# Mutating a nanobody against adenine phosphoribosyltransferase

The target was adenine phosphoribosyltransferase from Frankia casuarinae: MTSIDDAPQRSAAHDAVAEVLRGHIRDIPDWPQPGVVFKDITPLLATPTAFGVVIGALADAARALGATTIAGIEARGFLLAAPVADRLGTGLVPIRKQGKLPGPTRSASYDLEYGAATIEIHADAVHDGDRVLLVDDVLATGGTAAAAHSLLAAGGGEVVGLAVLMELSFLPGRDRVAPLDVVSLLTI

The starting binder was a 120-residue nanobody: QVQLQESGGGLVQAGGSLRLSCAASGSDYTFDAMGWYRQAPGKQRELVAHSILGGRNKYADSVKGRFTISRDNAKNTVYLQMNSLKPEDTAVYYCNAKRLVIGFAEATYWGQGTQVTVSS

Computed backbone of the complex, before any changes:
Amino acid sequence: MTSIDDAPQRSAAHDAVAEVLRGHIRDIPDWPQPGVVFKDITPLLATPTAFGVVIGALADAARALGATTIAGIEARGFLLAAPVADRLGTGLVPIRKQGKLPGPTRSASYDLEYGAATIEIHADAVHDGDRVLLVDDVLATGGTAAAAHSLLAAGGGEVVGLAVLMELSFLPGRDRVAPLDVVSLLTI
Amino acid sequence: QVQLQESGGGLVQAGGSLRLSCAASGSDYTFDAMGWYRQAPGKQRELVAHSILGGRNKYADSVKGRFTISRDNAKNTVYLQMNSLKPEDTAVYYCNAKRLVIGFAEATYWGQGTQVTVSS
Repeated sequence: MTSIDDAPQRSAAHDAVAEVLRGHIRDIPDWPQPGVVFKDITPLLATPTAFGVVIGALADAARALGATTIAGIEARGFLLAAPVADRLGTGLVPIRKQGKLPGPTRSASYDLEYGAATIEIHADAVHDGDRVLLVDDVLATGGTAAAAHSLLAAGGGEVVGLAVLMELSFLPGRDRVAPLDVVSLLTI
Repeated sequence: QVQLQESGGGLVQAGGSLRLSCAASGSDYTFDAMGWYRQAPGKQRELVAHSILGGRNKYADSVKGRFTISRDNAKNTVYLQMNSLKPEDTAVYYCNAKRLVIGFAEATYWGQGTQVTVSS
């Protein structure tokens, strides 16, 4: 494993969620430039039954990992993390790009192909004993997720996993965040 | 424009070996993944192997232990060493390269394909 078995044996329920995602993620050809295909999640967000199914699956992952709080990575991770936190009755920790949070913050940086990026949380966002599930829409290179993990850990939280809608299997994101538990609803 | 040029295909007896090469031109960057797909007559194109930049190589179960993928990033070239070939490996082998673009868009490129025929 676990390459092909990122889930050891996939359940019928997991396959059903993946099918919902495939049916509600729109391919936008030639965006933002010619020769590429962008994965647009807005049909998922706009379809109440599909959105509910996906949020339910993310909430199930949070329960299985024993999460006591949910952290969402801006911007699209917020759209998933907030309803998960609400369904579980937990709090929400917003993780934002540098300069977007008011008041005292902690920050962490990670390398991009062209330069670096910095993300922040409020200095008081997490405490000892917090079990945090990271939530985002896509696991790509893993740089943002790894920085978010370090950031939350430095604040005293235990990151128990990362849950995403889509994992891009042609990139090393899962390896980058190892040994963090990764739950991907759809691998592409 | 990106172009992928395969070489090394041909006819080989079962149990034999072939080495495929694919050189990419027309890009000034290293691809996030380079690899091989294959398509037998009447079947769907299937992944054989991916070399993933900064990650572990991936293989189809049917070729694990027999095929080895490697990459020379300086030459933008990917290789597939195919050992212990079987008649069911007979297919057109297509080079594939993928790049993540800003906004998580994927650029995908394909070669023209090279025939591999394994006789029994």

In the starting model, all three of the binder's complementarity-determining regions (CDRs) converged on a target loop bearing Phe170 and Leu171. CDR3 also paired with the target strand at Val37, while target Glu113 and Asp175 formed salt bridges with binder arginines.

All structures and binding outcomes here were predicted by computation, not measured. Numbering is sequential along each chain and follows no antibody scheme. Each step made one mutation in the reference, meaning the best design so far.

## Step 1: p.Lys98Tyr

In silico, the p.Lys98Tyr variant's affinity declined relative to the reference. Lys98, in CDR3, had rested against target Phe170, whereas the tyrosine variant could not be placed reliably on the target. A rigid ring may not have fitted where the flexible lysine lay.

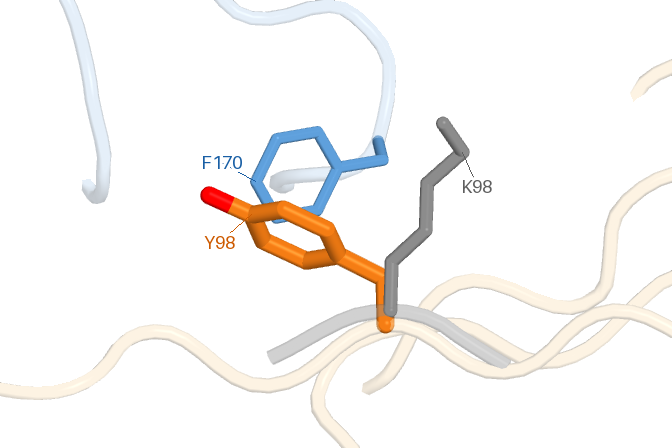
The p.Lys98Tyr variant is laid onto the reference pose beside target Phe170, with the old side chain gray, the new one orange and the target blue. Only one of the repeated predictions is pictured each time, with dashes for its possible hydrogen bonds; the text goes by what most predictions agree on, which may be fewer bonds.

## Step 2: p.Ile52Glu

Predicted binding after p.Ile52Glu was weaker. Ile52, in CDR2, had covered target Phe170, Leu171 and Pro172, and with glutamate no dependable binding mode emerged. Burying a charge against such nonpolar residues was probably too costly, and isoleucine stayed.

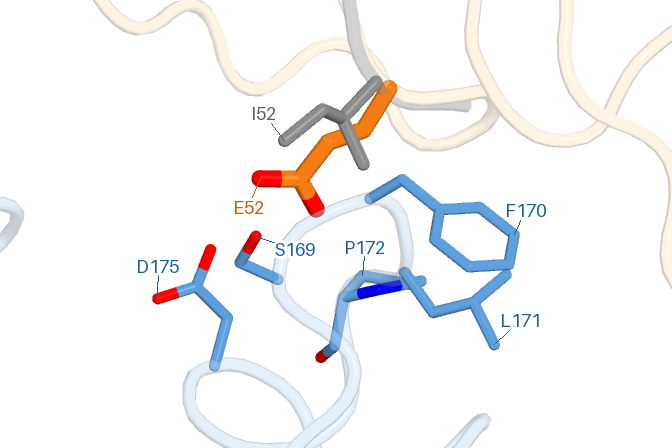
The p.Ile52Glu variant is overlaid on the reference pose near target Phe170, Leu171 and Pro172.

## Step 3: p.Val101Pro

The p.Val101Pro mutant was expected to bind less avidly than the reference. Val101, in CDR3, had touched target Gln33 and Val36, but the mutant's position on the target was uncertain. Proline restricts the backbone and may have bent the loop unfavorably here.

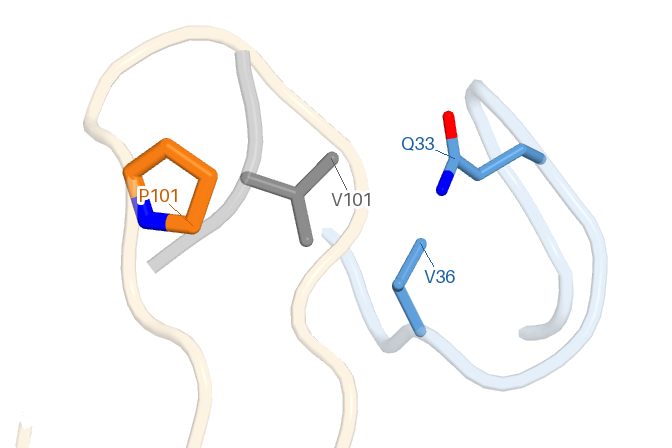
The p.Val101Pro variant is superimposed on the reference pose beside target Gln33 and Val36.

## Step 4: p.Arg99Ile

Applying p.Arg99Ile yielded a looser predicted binder. Arg99, in CDR3, had formed a salt bridge with target Glu113, which isoleucine cannot do. That loss was a plausible cause, although the variant gave no trustworthy complex to inspect. The starting design remained the reference.

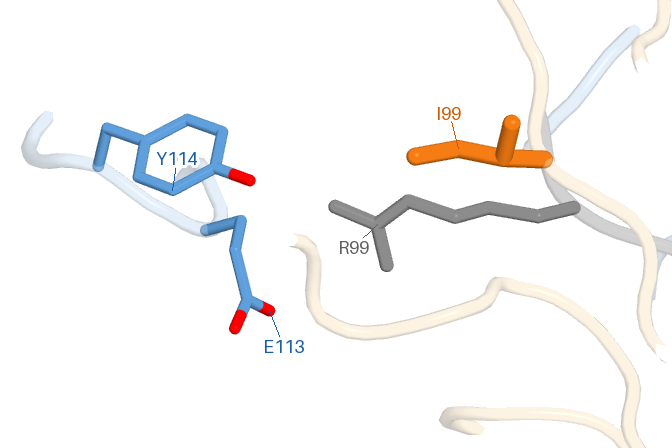
The p.Arg99Ile mutation is shown with target Glu113 and Tyr114.

## Step 5: p.Glu106Met

With p.Glu106Met in place, the binder outperformed the reference in predicted binding. Glu106, in CDR3, had made a backbone-to-backbone hydrogen bond with target Val37 and leaned on Phe170. Methionine kept both interactions and also reached target Lys39 and Leu168. Its flexible, uncharged side chain probably suited this largely hydrophobic surface better than a carboxylate.

Nearby, binder Phe104 traded target Ala140 for Phe38 and Asp137, while binder Val101 and Ala105 let go of target Gln33 and Val36, respectively. This variant became the reference.

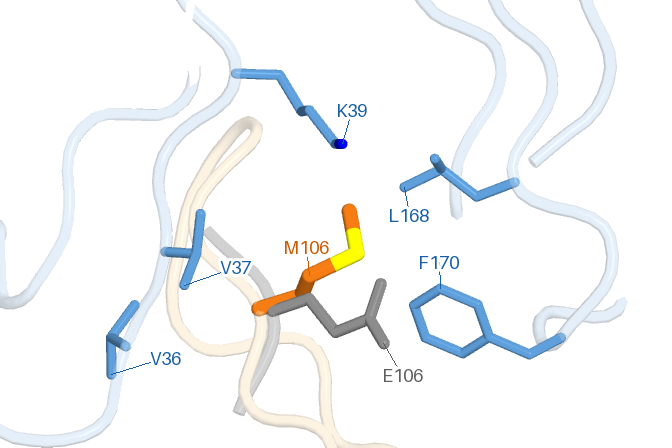
The p.Glu106Met mutation is shown with target Val37, Lys39, Leu168 and Phe170.

## Step 6: p.Arg56Thr

In silico, the p.Arg56Thr variant's affinity was on par with the reference. In CDR2, the salt bridge from Arg56 to target Asp175 gave way to hydrogen bonds with the same aspartate, from threonine's backbone and side chain. One polar arrangement apparently compensated for the other, and arginine was retained.

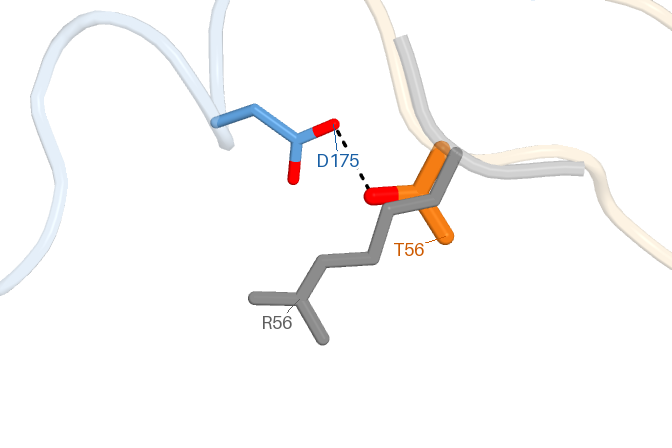
The p.Arg56Thr mutation appears beside target Asp175.

## Step 7: p.Val101Leu

Computed binding after p.Val101Leu was weaker. Valine had contacted target Val36, and the longer leucine reached Gln33 as well. Binder Arg56 and Ala105 gained packing against target Asp175 and Val36, respectively, but binder Leu100 lost target Phe170 and binder Phe104 lost target Asp137. The extra bulk may have shifted CDR3 away from more valuable interactions, and valine stayed.

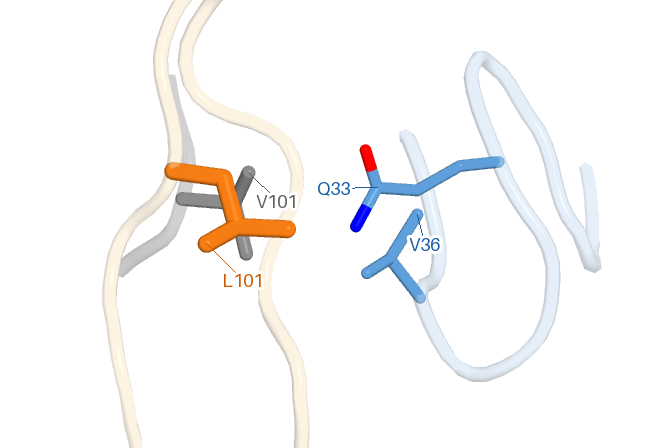
The p.Val101Leu mutation is shown with target Gln33 and Val36.

## Step 8: p.Gly54Gln

The p.Gly54Gln mutant was expected to bind about as well as the reference. Glycine at this CDR2 position only grazed target Pro172, and so did glutamine. The added side chain seemed to find nothing to engage, and it was not carried forward.

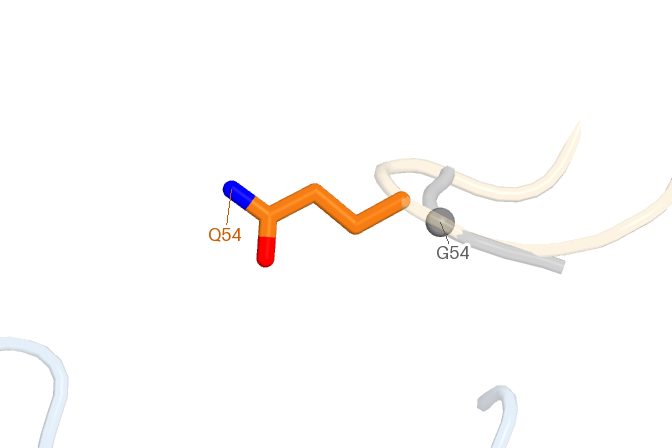
The p.Gly54Gln mutation is shown with no target residue near enough to draw.

## Step 9: p.Phe104Leu

Introducing p.Phe104Leu yielded a tighter predicted binder. Phe104, in CDR3, had sat among target Phe38, Lys39, Arg76, Asp137, Val138 and Met166. Leucine gave up the charged Arg76 and Asp137 but kept the rest, including a backbone-to-backbone hydrogen bond with Lys39.

The smaller side chain may have filled the nonpolar part of the pocket without crowding its charged residues, a reminder that more contact need not mean a better fit. Leu104 joined Met106 in the reference.

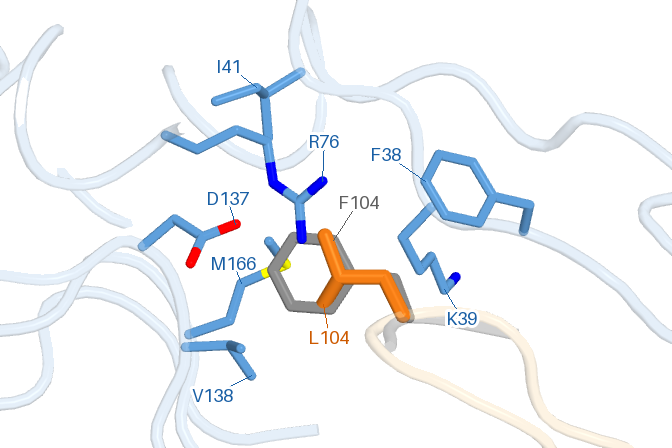
The p.Phe104Leu mutation appears among target Phe38, Lys39, Arg76, Asp137, Val138 and Met166.

## Step 10: p.Arg56Tyr

With p.Arg56Tyr in place, the binder fell far short of the reference in modelled binding. Tyrosine lay against target Pro172 and Asp175 but could not keep arginine's salt bridge. Binder Ile52 also lost target Pro172, although binder Arg99 regained its bridge to target Glu113.

Since threonine had been tolerated, losing the positive charge was unlikely to be the whole cause. More probably, the ring left Asp175 without a polar partner and disturbed the neighboring packing. Arg56 stayed.

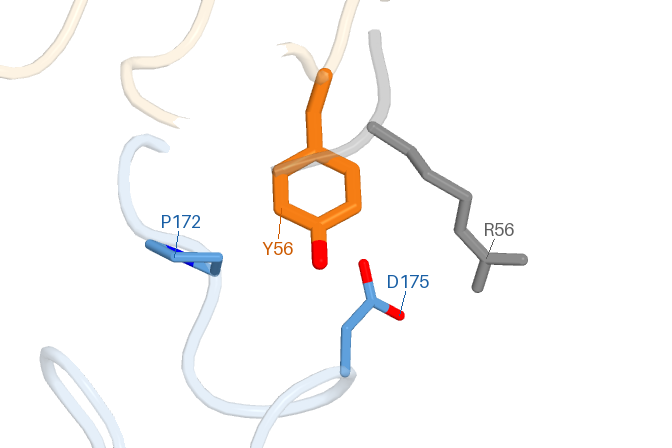
The p.Arg56Tyr mutation is shown with target Pro172 and Asp175.

## Step 11: p.Asp32Glu

In silico, the p.Asp32Glu variant's affinity dropped below that of the reference. Either acid at this CDR1 position contacted target Phe170 and Leu171. With glutamate, binder Met106 picked up target Lys39, but binder Leu100 lost target Phe170. The charge was unchanged, so the added length may have crowded the cluster around that ring. Aspartate was kept.

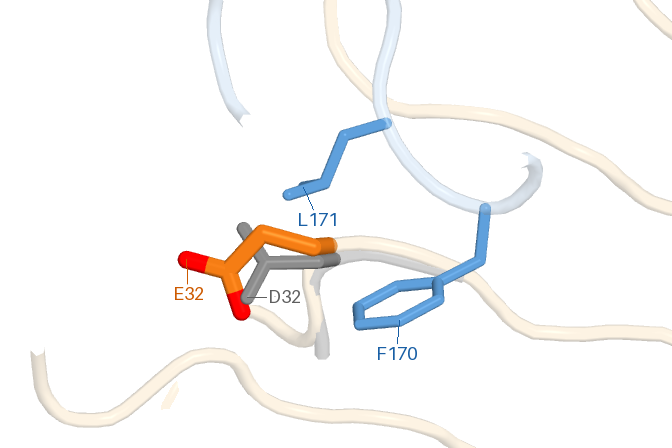
The p.Asp32Glu mutation appears beside target Phe170 and Leu171.

## Step 12: p.Leu100Phe

Predicted binding after p.Leu100Phe was about the same. In CDR3, phenylalanine preserved leucine's contacts with target Phe170 and Leu171 and added Ala140, Thr141 and Leu168. The contacts did not explain why this broader footprint brought no gain. The reference kept leucine.

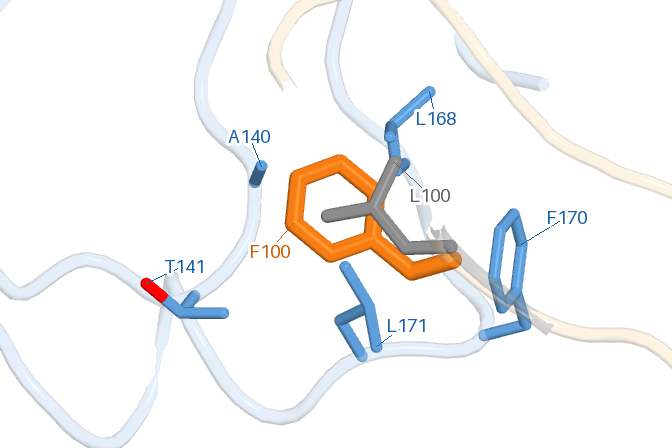
The p.Leu100Phe mutation is shown with target Ala140, Thr141, Leu168, Phe170 and Leu171.

## Step 13: p.Ala33Gln

The p.Ala33Gln mutant was expected to hold the target less avidly than the reference. Like alanine, glutamine at this CDR1 position touched target Phe170, and binder Leu100 gained target Leu168. No lost contact accounted for the decline, though a larger, polar group may have been awkward beside the ring. Alanine stayed.

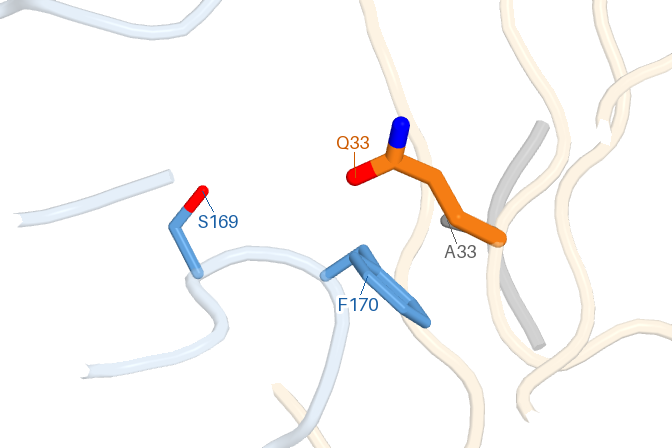
The p.Ala33Gln mutation appears next to target Ser169 and Phe170.

## Step 14: p.Gly103Pro

Applied to this binder, p.Gly103Pro yielded tighter predicted binding. Gly103, in CDR3, had made no lasting contact, and proline only brushed target Phe38, Arg76 and Val138. Around it, binder Ile102 gained target Trp31, binder Ala105 gained target Phe38, and binder Arg99 formed its salt bridge with target Glu113.

Proline probably helped indirectly, by holding a flexible stretch in a shape that presented its neighbors well. The variant became the reference.

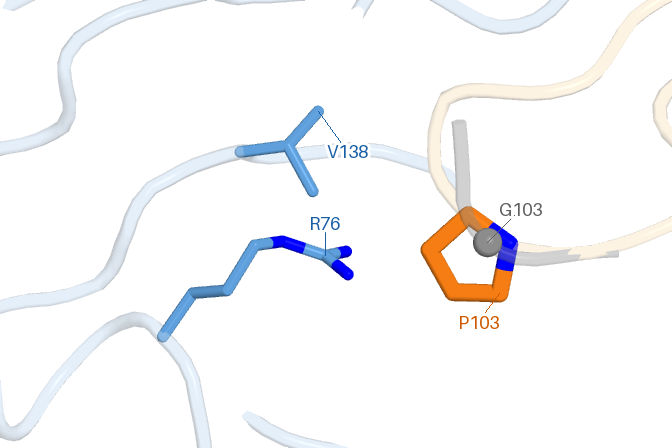
The p.Gly103Pro mutation is shown with target Arg76 and Val138.

## Step 15: p.Asp32Met

With p.Asp32Met in place, the binder was predicted to underperform the reference by a wide margin. Aspartate had contacted target Phe170 and Leu171, whereas methionine kept only Leu171, and binder Met106 lost target Leu168. Together with the glutamate result, this suggested that a longer side chain fitted poorly here, whether charged or hydrophobic. The mutation was dropped.

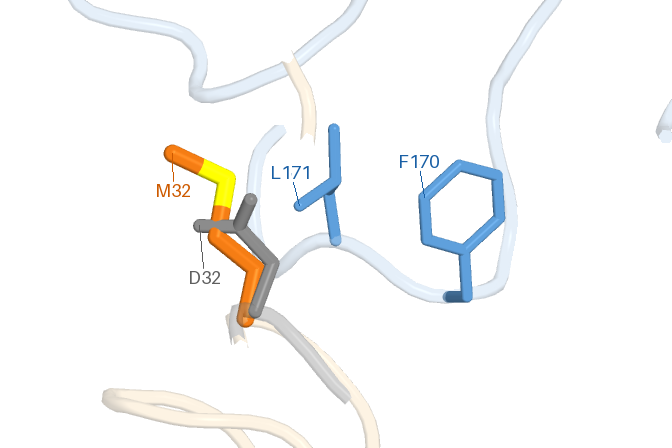
The p.Asp32Met mutation appears beside target Phe170 and Leu171.

## The final design: p.Gly103Pro/p.Phe104Leu/p.Met106 retained from p.Glu106Met

The best design carried p.Gly103Pro/p.Phe104Leu/p.Glu106Met, all in CDR3. It was predicted to bind far better than the starting nanobody, through a confidently modelled interface.

Its sequence was: QVQLQESGGGLVQAGGSLRLSCAASGSDYTFDAMGWYRQAPGKQRELVAHSILGGRNKYADSVKGRFTISRDNAKNTVYLQMNSLKPEDTAVYYCNAKRLVIPLAMATYWGQGTQVTVSS

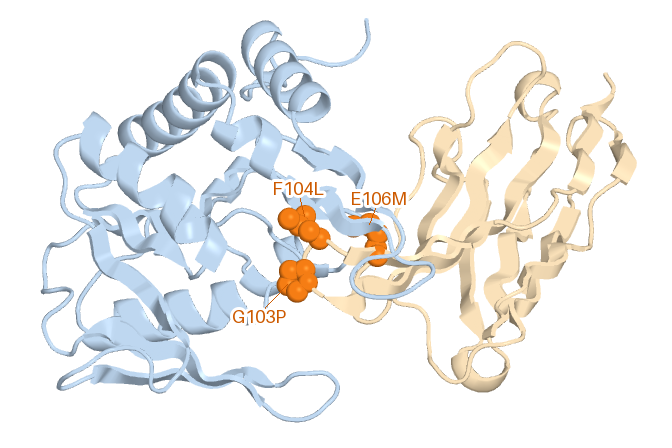
The final complex shows the target in pale blue, the binder in pale orange and the side chains changed by p.Gly103Pro/p.Phe104Leu/p.Glu106Met as orange spheres.

## What this target wanted from a binder

The predictions favored a close fit around target Phe170 and Leu171. Binder Asp32, Ala33, His50, Ile52, Lys98, Leu100 and Met106 supplied it. Among the residues tried, the preferences were for short side chains at 32 and 33, lysine over tyrosine at 98, and hydrophobic over acidic residues at 52 and 106. Either leucine or phenylalanine served at 100.

They also favored a CDR3 whose backbone hydrogen-bonded to target Val37 and Lys39, with a compact valine at 101, a rigid proline at 103 and a medium-sized aliphatic residue at 104. The target's acids were best met by polar partners: binder Arg99 for Glu113, and arginine or threonine at binder position 56 for Asp175.

The predictions argued against a charge at binder position 52, tyrosine at 56 or 98, isoleucine at 99, proline at 101 and longer side chains at 32, 33 or 101. Added bulk or contact alone was a poor guide to predicted affinity.